Designing an antibody against a Desulfovibrionales cofactor biosynthesis domain protein

A lone tyrosine is the only aromatic residue in this binding site, a mostly helical surface where leucines lie among arginines and glutamates. The target is a dinitrogenase iron-molybdenum cofactor biosynthesis domain-containing protein from Desulfovibrionales, possibly just one domain of it, and the binder is an antibody Fv. All structures here are models, and every verdict on binding is computed from them rather than measured.

Target sequence: MFIELYKFGRIVIQGQTYTRDVKILEGRVVPHWWRESGHRVVLGDIRDLLRTAPEVIVFGMGKPGLMRLDPDVRDYLQREEIETIEQPTAQAMETINSLLQSGRRMAAGIHLTC

Starting design: VH: EVQLQQSGAELVKPGASVKLSCTASGFTFTDAAIHWVKQRPEQGLEWIGRIIPSSGHTRYDPKFQGKATITADTSSNSAYLQVSSLTSEDTAVYYCARQLLDTRPMDYWGQGTSVTVSS VL: DIQMTQTTSSLSASLGDRVTISCRASQDILDLVNWYQQKPDGTVKLLIYYADELFSGVPSRFSGSGSGTDYSLTISNLEQEDVATYFCQQVFTLPSTFGGGTKLEIK

A model of the two together, with the target as the first chain:
Amino acid sequence: MFIELYKFGRIVIQGQTYTRDVKILEGRVVPHWWRESGHRVVLGDIRDLLRTAPEVIVFGMGKPGLMRLDPDVRDYLQREEIETIEQPTAQAMETINSLLQSGRRMAAGIHLTC
Amino acid sequence: EVQLQQSGAELVKPGASVKLSCTASGFTFTDAAIHWVKQRPEQGLEWIGRIIPSSGHTRYDPKFQGKATITADTSSNSAYLQVSSLTSEDTAVYYCARQLLDTRPMDYWGQGTSVTVSS
Amino acid sequence: DIQMTQTTSSLSASLGDRVTISCRASQDILDLVNWYQQKPDGTVKLLIYYADELFSGVPSRFSGSGSGTDYSLTISNLEQEDVATYFCQQVFTLPSTFGGGTKLEIK
Repeated sequence: MFIELYKFGRIVIQGQTYTRDVKILEGRVVPHWWRESGHRVVLGDIRDLLRTAPEVIVFGMGKPGLMRLDPDVRDYLQREEIETIEQPTAQAMETINSLLQSGRRMAAGIHLTC
Repeated sequence: EVQLQQSGAELVKPGASVKLSCTASGFTFTDAAIHWVKQRPEQGLEWIGRIIPSSGHTRYDPKFQGKATITADTSSNSAYLQVSSLTSEDTAVYYCARQLLDTRPMDYWGQGTSVTVSS
Repeated sequence: DIQMTQTTSSLSASLGDRVTISCRASQDILDLVNWYQQKPDGTVKLLIYYADELFSGVPSRFSGSGSGTDYSLTISNLEQEDVATYFCQQVFTLPSTFGGGTKLEIK
């Protein structure tokens, strides 16, 4: 798996174009990542990521990076010793590609817009 | 066939230490964490802690910090639980169990080791 | 720490019955609940994980349900081999914690 391109509002992964927010888990893309609060991530929004027991979760915070983790999410991930990387999505793309090649168990939540 | 073979029953005196073993077969040992669980007579299950043998990283229930020590040896596919300063409250059956690192359940359990602390 | 409560410590049922064993968490645990069977000889086996996923090799008469703080294990068409103690476990946060167990007997 490799993220080929990101532009505002779209991302290309393994030749497939996505125009809504996506997750990456277990080496696959889960499309249409919907959140009740569009710019705030709560634990329920990452339920499926948590099931895969990742070593690291990368959050693509959008362009210009306005998505935020609820404080309870950040506190939980720290307490559970899950490395958390929060970056604007363009930077997150590079980090995700690097982690995918490293063989570390990773998961991602990617916001494509503002 | 996934198996966790635990060491035999122990009869030990108060104040001593005991070291229990859990030997894995039928899977790649370094793909998993090994958990330890205590069950006192007629009581429920208590999680003691776990080790990730590939890194040596451990986590403990605070109640067992200083009482229990978990180690692993990847060359022998074995995990160990040492219980120190034994008292009657340490009389229990001790289980090891496997957790594959990409999931959360403890899917296969050892047969349990009975430890009796008697004066 | 998260408390897991099984209010029924023992229950008695007849062959062929449908039984339900309850488990309550002290907070929302995002369905990160497992169910285990401990036979009288001490053998422990995983039945259900993530609240409702059947583990490989487990008979389909076992099922799990629930969300938030309230979870249950259901055994349909009760068989003699189902005589055991059943435990729930939360795997949401460490330290992981178990319910007190529900002992099932056949009358």

Residues are numbered sequentially along each chain, and antibody residues are marked heavy or light. At the start, light D31 forms a salt bridge with target R47, and heavy H57 hydrogen-bonds to target E81. Light T93 and the backbone of light L94 hydrogen-bond to target E80. Each trial mutates the best design so far, initially the starting design, and is compared with it.

1. Heavy R104, in CDR-H3, rests against target L50 and hydrogen-bonds to its backbone. Is heavy R104Y predicted to be affinity-enhancing, affinity-reducing or neutral? Strongly affinity-reducing, so the starting design stays. The variant cannot be placed on the target with confidence. A rigid ring probably cannot copy the way arginine's long, flexible side chain delivers a hydrogen-bond donor to the backbone.

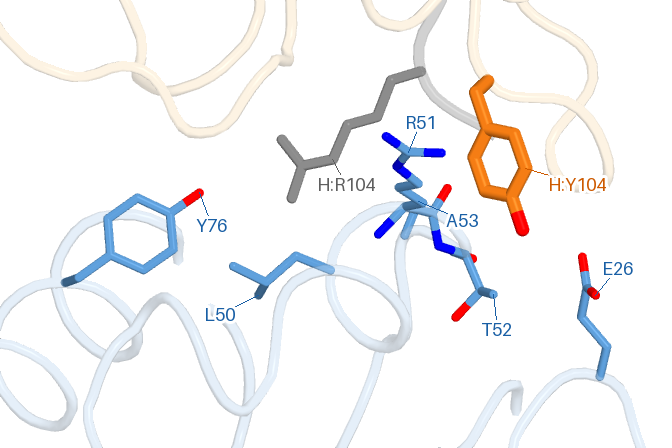
Heavy R104Y laid onto the earlier pose near target L50, R51 and Y76, with the old side chain gray, the new one orange and target residues blue. Here and below, any dashes link polar atoms that lie close in one sampled model; a bond that most other predictions lack is treated as absent in the text.

2. Light F92, in CDR-L3, lies against target L43 and Y76, and its backbone hydrogen-bonds to Y76. What is the impact of light F92P on predicted binding strength? It falls sharply, and the mutation is dropped. No reliable model of the complex emerges. Proline lacks a backbone NH and restricts the loop's shape, either of which could disrupt the contact with Y76.

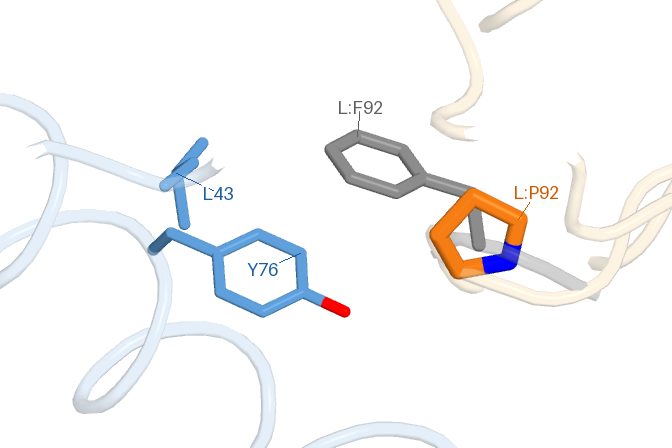
Light F92P laid onto the earlier pose, beside target L43 and Y76.

3. Heavy L101, in CDR-H3, hydrogen-bonds through its backbone to target R105. Would heavy L101I leave predicted binding unaffected? No, it would drop steeply, so leucine stays. The variant's position on the target is uncertain. Isoleucine has the same backbone groups and much the same volume, and the contacts do not explain so large a loss.

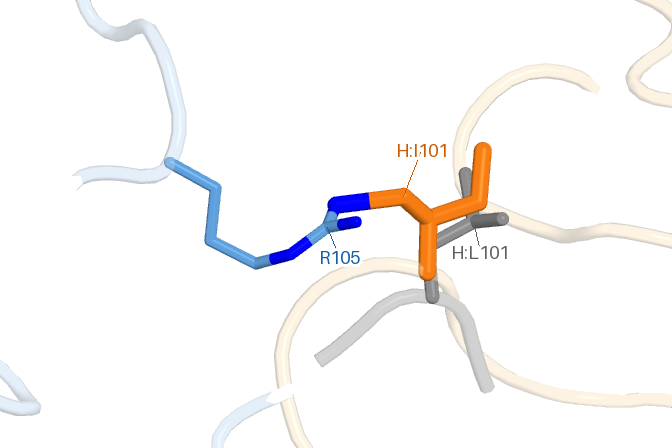
Heavy L101I beside target R105.

4. Light Y50, in CDR-L2, leans on target R51 and hydrogen-bonds to its backbone. How is light Y50W classified by its predicted effect on affinity? It is strongly affinity-reducing and is discarded. The model settles on no trustworthy binding arrangement. Tryptophan is still aromatic, but it is bulkier and lacks the hydroxyl that probably lets tyrosine reach the backbone while its ring lies along the arginine.

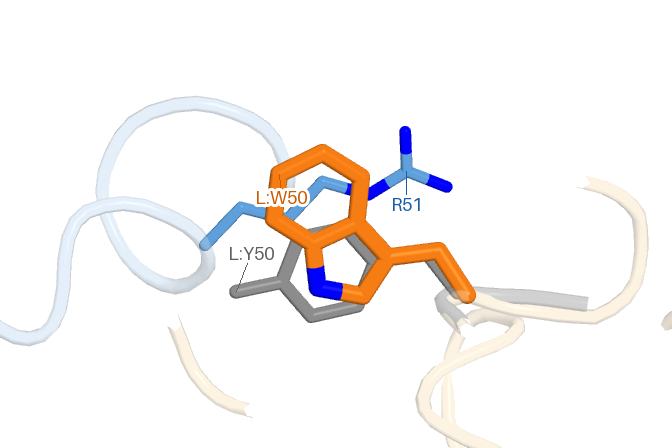
Light Y50W beside target R51.

5. Heavy M106, in CDR-H3, makes no consistent contact with the target. What does heavy M106L do to predicted binding strength? It increases, and this variant becomes the best design so far. Leucine has no lasting contact either, so the interface offers no direct explanation. A less flexible hydrophobic side chain may help hold the loop in shape.

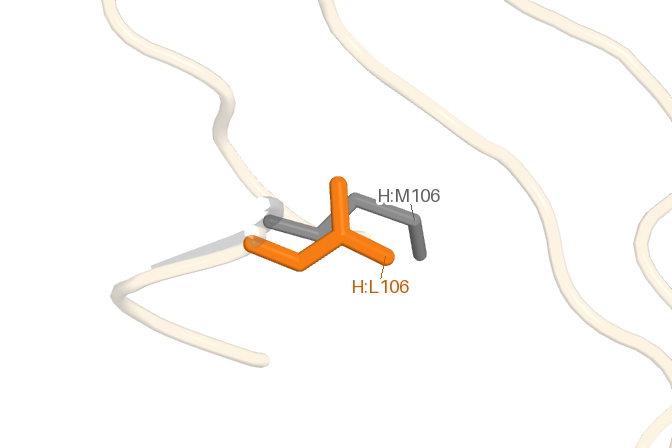
Heavy M106L, with no target residue close enough to be drawn.

6. Light L32, in CDR-L1, only grazes target R51. Is it true that light L32F would leave predicted binding unaffected? Yes, essentially, and it is not carried forward. The ring does settle against target R47, L50 and R51. The cost of fitting it in may offset that packing, and added contact alone does not guarantee a better design.

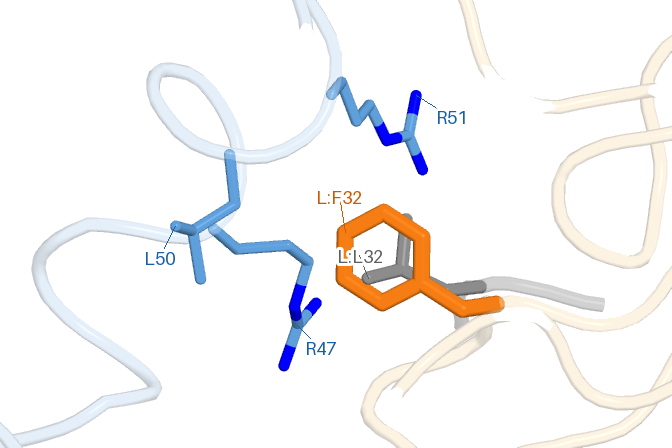
Light L32F among target R47, L50 and R51.

7. Heavy R59, in CDR-H2, lies against target E81 and forms a salt bridge with it. Does heavy R59F enhance predicted affinity, reduce it or leave it alone? It reduces it, so arginine stays. Phenylalanine keeps no stable contact with the target. The likely cause is the loss of a positive partner for the glutamate, which an uncharged ring cannot replace.

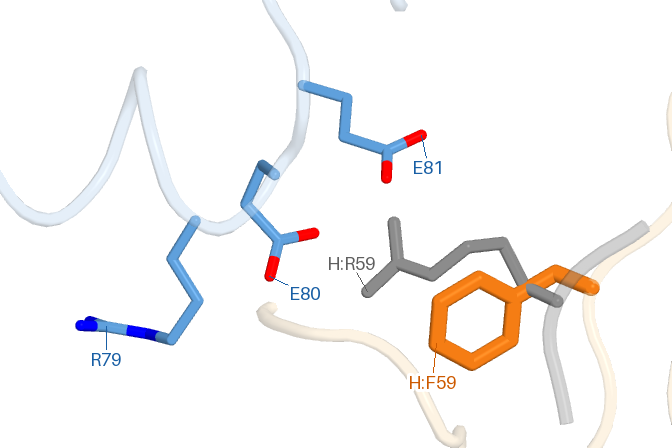
Heavy R59F near target R79, E80 and E81.

8. Heavy L101 still meets target R105 through a backbone hydrogen bond. How does heavy L101V affect predicted binding strength? It is about unchanged, and leucine is retained. Valine preserves the bond and also nestles against R105. Since valine, like isoleucine, branches right next to the backbone, that branching alone cannot account for trial 3.

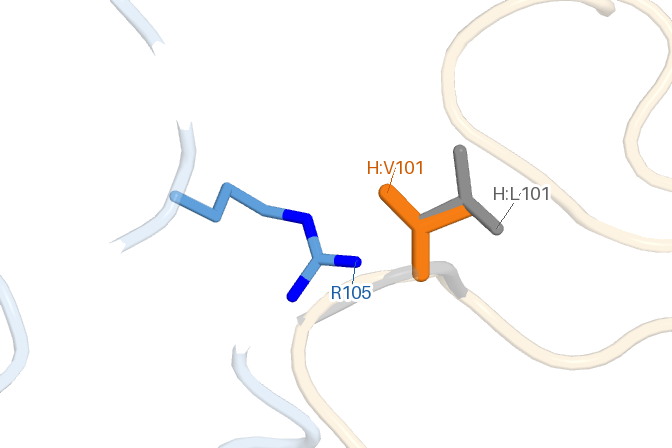
Heavy L101V beside target R105.

9. Light F92 contacts target L43 and Y76, with its backbone bonded to Y76. Would predicted binding be unaffected by light F92W? No, it would drop, and the mutation is set aside. Tryptophan keeps these local contacts, but the hydrogen bonds from heavy H57 to target E81 and from the light L94 backbone to target E80 disappear. The larger ring may nudge the antibody out of register with those glutamates.

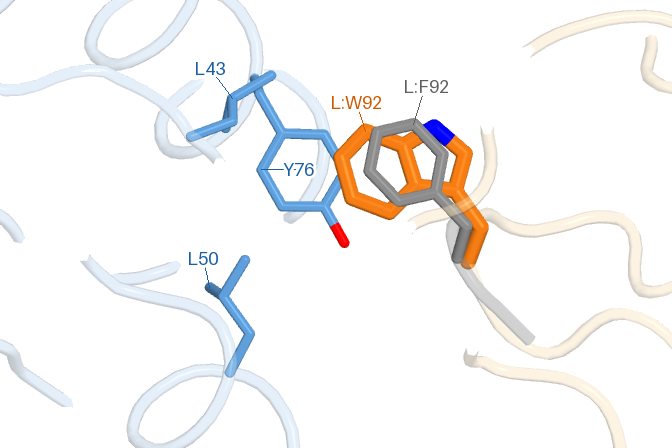
Light F92W among target L43, L50 and Y76.

10. Light F92L replaces the same ring, which lies against target L43 and Y76. Is it predicted to be affinity-enhancing, affinity-reducing or neutral? Affinity-enhancing, and it joins heavy M106L in the best design so far. Leucine gives up L43 but keeps both the packing and the backbone bond to Y76. Light T93 trades its hydrogen bond to target E80 for contact with Y76, and heavy R104 sits against target L50, a contact that comes and goes between models. A smaller hydrophobic side chain that preserves an ordinary backbone may let the loop seat more closely.

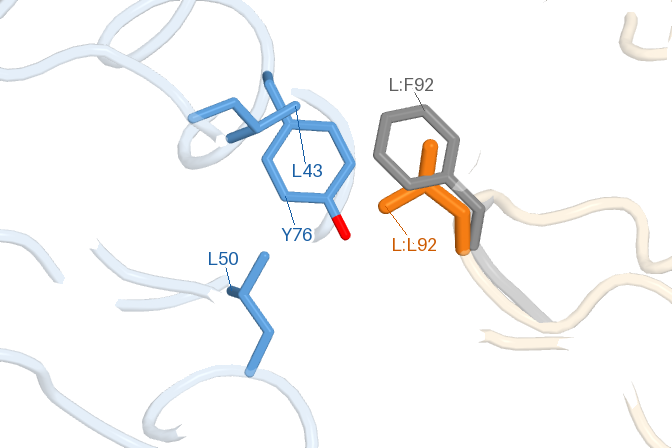
Light F92L among target L43, L50 and Y76.

11. Heavy R104 touches target L50 and hydrogen-bonds to its backbone. What impact does heavy R104V have on predicted binding strength? It decreases greatly, so arginine remains. As with tyrosine, no dependable complex is modeled. Valine is short and has no side-chain donor, and the two results together suggest that arginine's reach and polar tip matter more than hydrophobic contact alone.

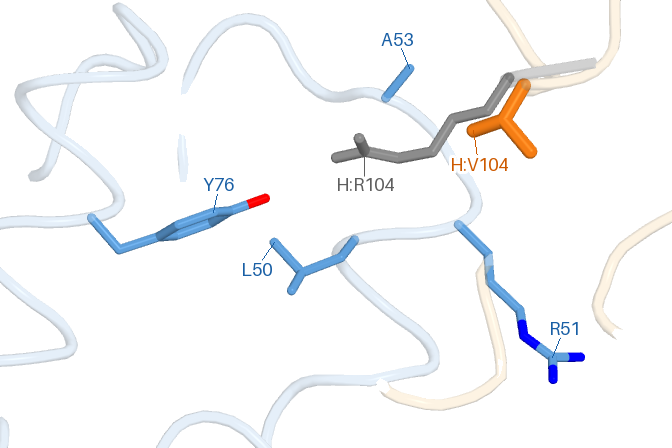
Heavy R104V laid onto the earlier pose, near target L50, R51, A53 and Y76.

12. Heavy D102, in CDR-H3, brushes target E26, R51, T52, A53 and R105. Is it true that heavy D102N would leave predicted binding unaffected? No, it would rise, and the mutation is carried into the best design so far. Asparagine hydrogen-bonds to E26. The swap probably removes repulsion between like charges and supplies a donor for the glutamate, with almost no change in size.

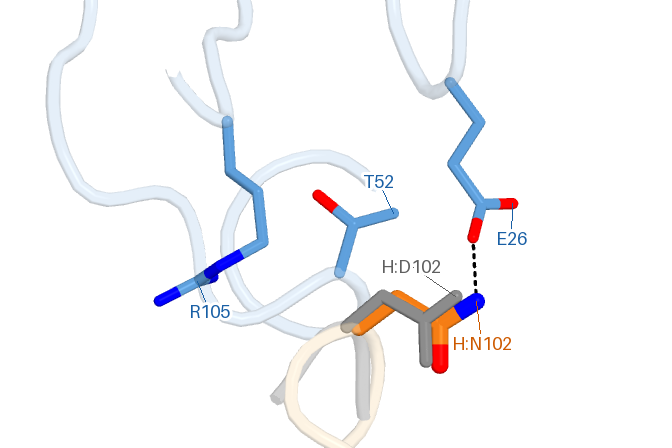
Heavy D102N near target E26, T52 and R105.

13. Heavy T103, next along CDR-H3, makes only glancing contact with target R51, T52 and A53. How does heavy T103N rate for predicted affinity? It is affinity-reducing and is not kept. Asparagine skims the same residues, so the contacts leave the loss unexplained. Threonine may be better at supporting the loop's shape.

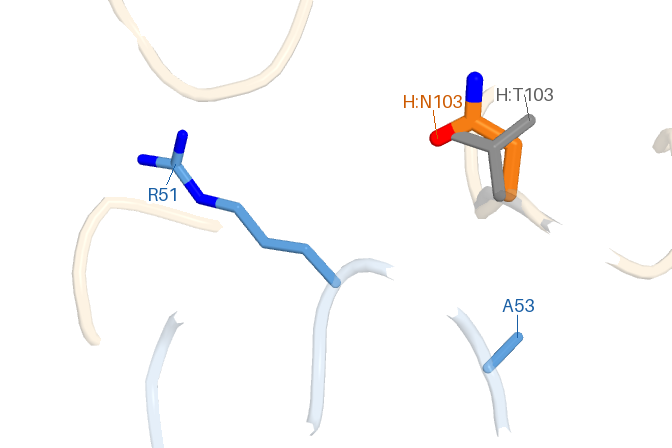
Heavy T103N near target R51 and A53.

14. Light L30, in CDR-L1, rests against target L43. What happens to predicted binding strength with light L30G? It falls heavily, and leucine stays. Glycine loses L43 and has only faint contact with target R47. Removing the side chain probably uncovers a hydrophobic patch, one that light position 92 no longer packs against, and may also loosen the loop.

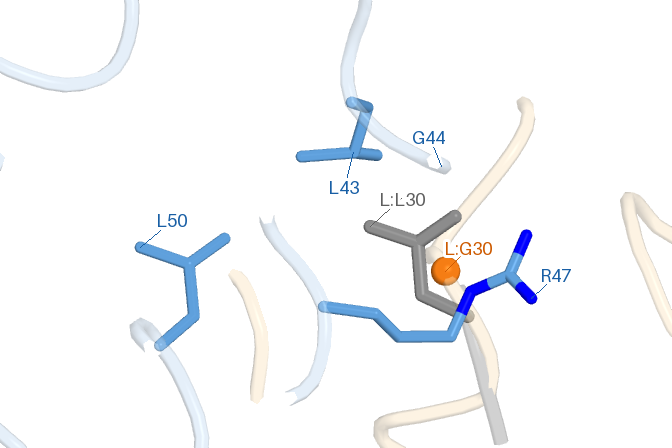
Light L30G near target L43, G44, R47 and L50.

15. Heavy R59 continues to lie against target E81 and pair with its charge. Would heavy R59S leave predicted binding as it is? No, it would drop, so the mutation is rejected. Serine has no persistent contact with the target. A small polar residue and a large aromatic one both fall short here, which points to the salt bridge as the missing ingredient.

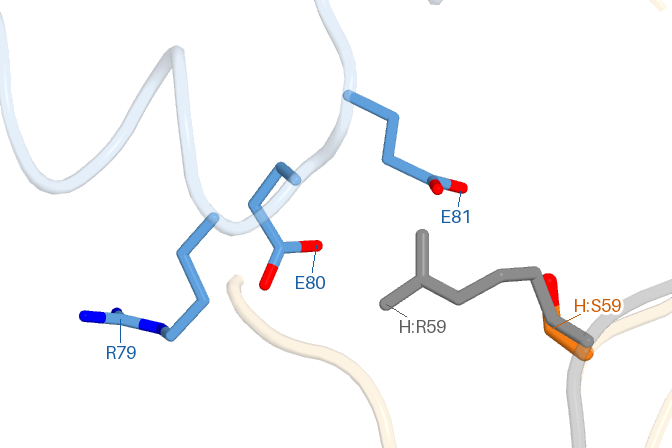
Heavy R59S near target R79, E80 and E81.

16. Heavy N102 hydrogen-bonds to target E26. Does the prediction class heavy N102Y as affinity-enhancing, affinity-reducing or neutral? Affinity-reducing, and asparagine is retained. Tyrosine loses the bond and merely brushes target E26, R51, T52 and R105. Being uncharged is apparently not enough, and its hydroxyl probably sits too far out to serve as the donor.

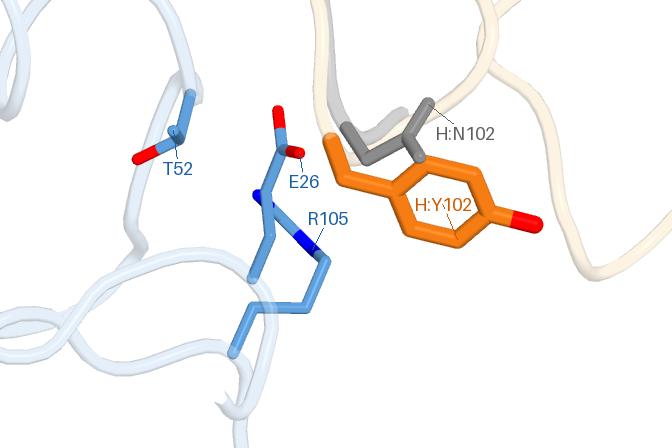
Heavy N102Y near target E26, T52 and R105.

17. Heavy P105, in CDR-H3, has no regular contact with the target. What is the impact of heavy P105I on predicted binding strength? It is essentially unaffected, and proline stays. Isoleucine does not engage the target either, and the result suggests that the loop can do without proline's rigidity here.

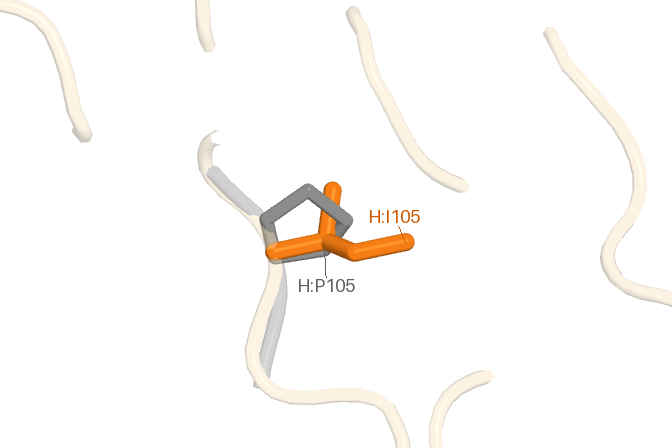
Heavy P105I, with no target residue near enough to be drawn.

The best design overall carries heavy M106L, heavy D102N and light F92L. Its interface is modeled with confidence, and it is predicted to bind far better than the starting design.

Final design: VH: EVQLQQSGAELVKPGASVKLSCTASGFTFTDAAIHWVKQRPEQGLEWIGRIIPSSGHTRYDPKFQGKATITADTSSNSAYLQVSSLTSEDTAVYYCARQLLNTRPLDYWGQGTSVTVSS VL: DIQMTQTTSSLSASLGDRVTISCRASQDILDLVNWYQQKPDGTVKLLIYYADELFSGVPSRFSGSGSGTDYSLTISNLEQEDVATYFCQQVLTLPSTFGGGTKLEIK

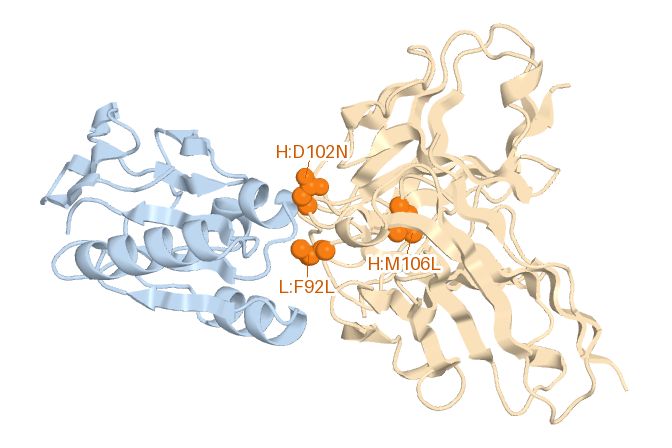
The final complex, with the target pale blue, the binder pale orange and side chains that differ from the start as orange spheres.

Against this target, the predictions favor side chains that can reach the exposed backbone of a helix: arginine at heavy 104 for target L50, and tyrosine at light 50 for target R51. For the hydrophobic patch, they favor leucine at light 30 against target L43, and leucine at light 92 against target Y76, where the backbone also makes a hydrogen bond.

At the acidic residues, the models prefer arginine at heavy 59 for target E81 and a compact, neutral donor, asparagine, at heavy 102 for target E26. Heavy 101 can be leucine or valine, with its backbone bonded to target R105, and the loop does better with threonine at heavy 103 and leucine at heavy 106. Heavy H57, light D31 and light L94 also hold target E81, R47 and E80, respectively, though no trial mutates them.

The predictions argue against replacing either arginine, against tryptophan at light 50 or 92, and against an acid or a large ring at heavy 102. They also disfavor proline at light 92, glycine at light 30 and isoleucine at heavy 101. Overall, they favor side chains matched in length and polarity to their partners over added bulk.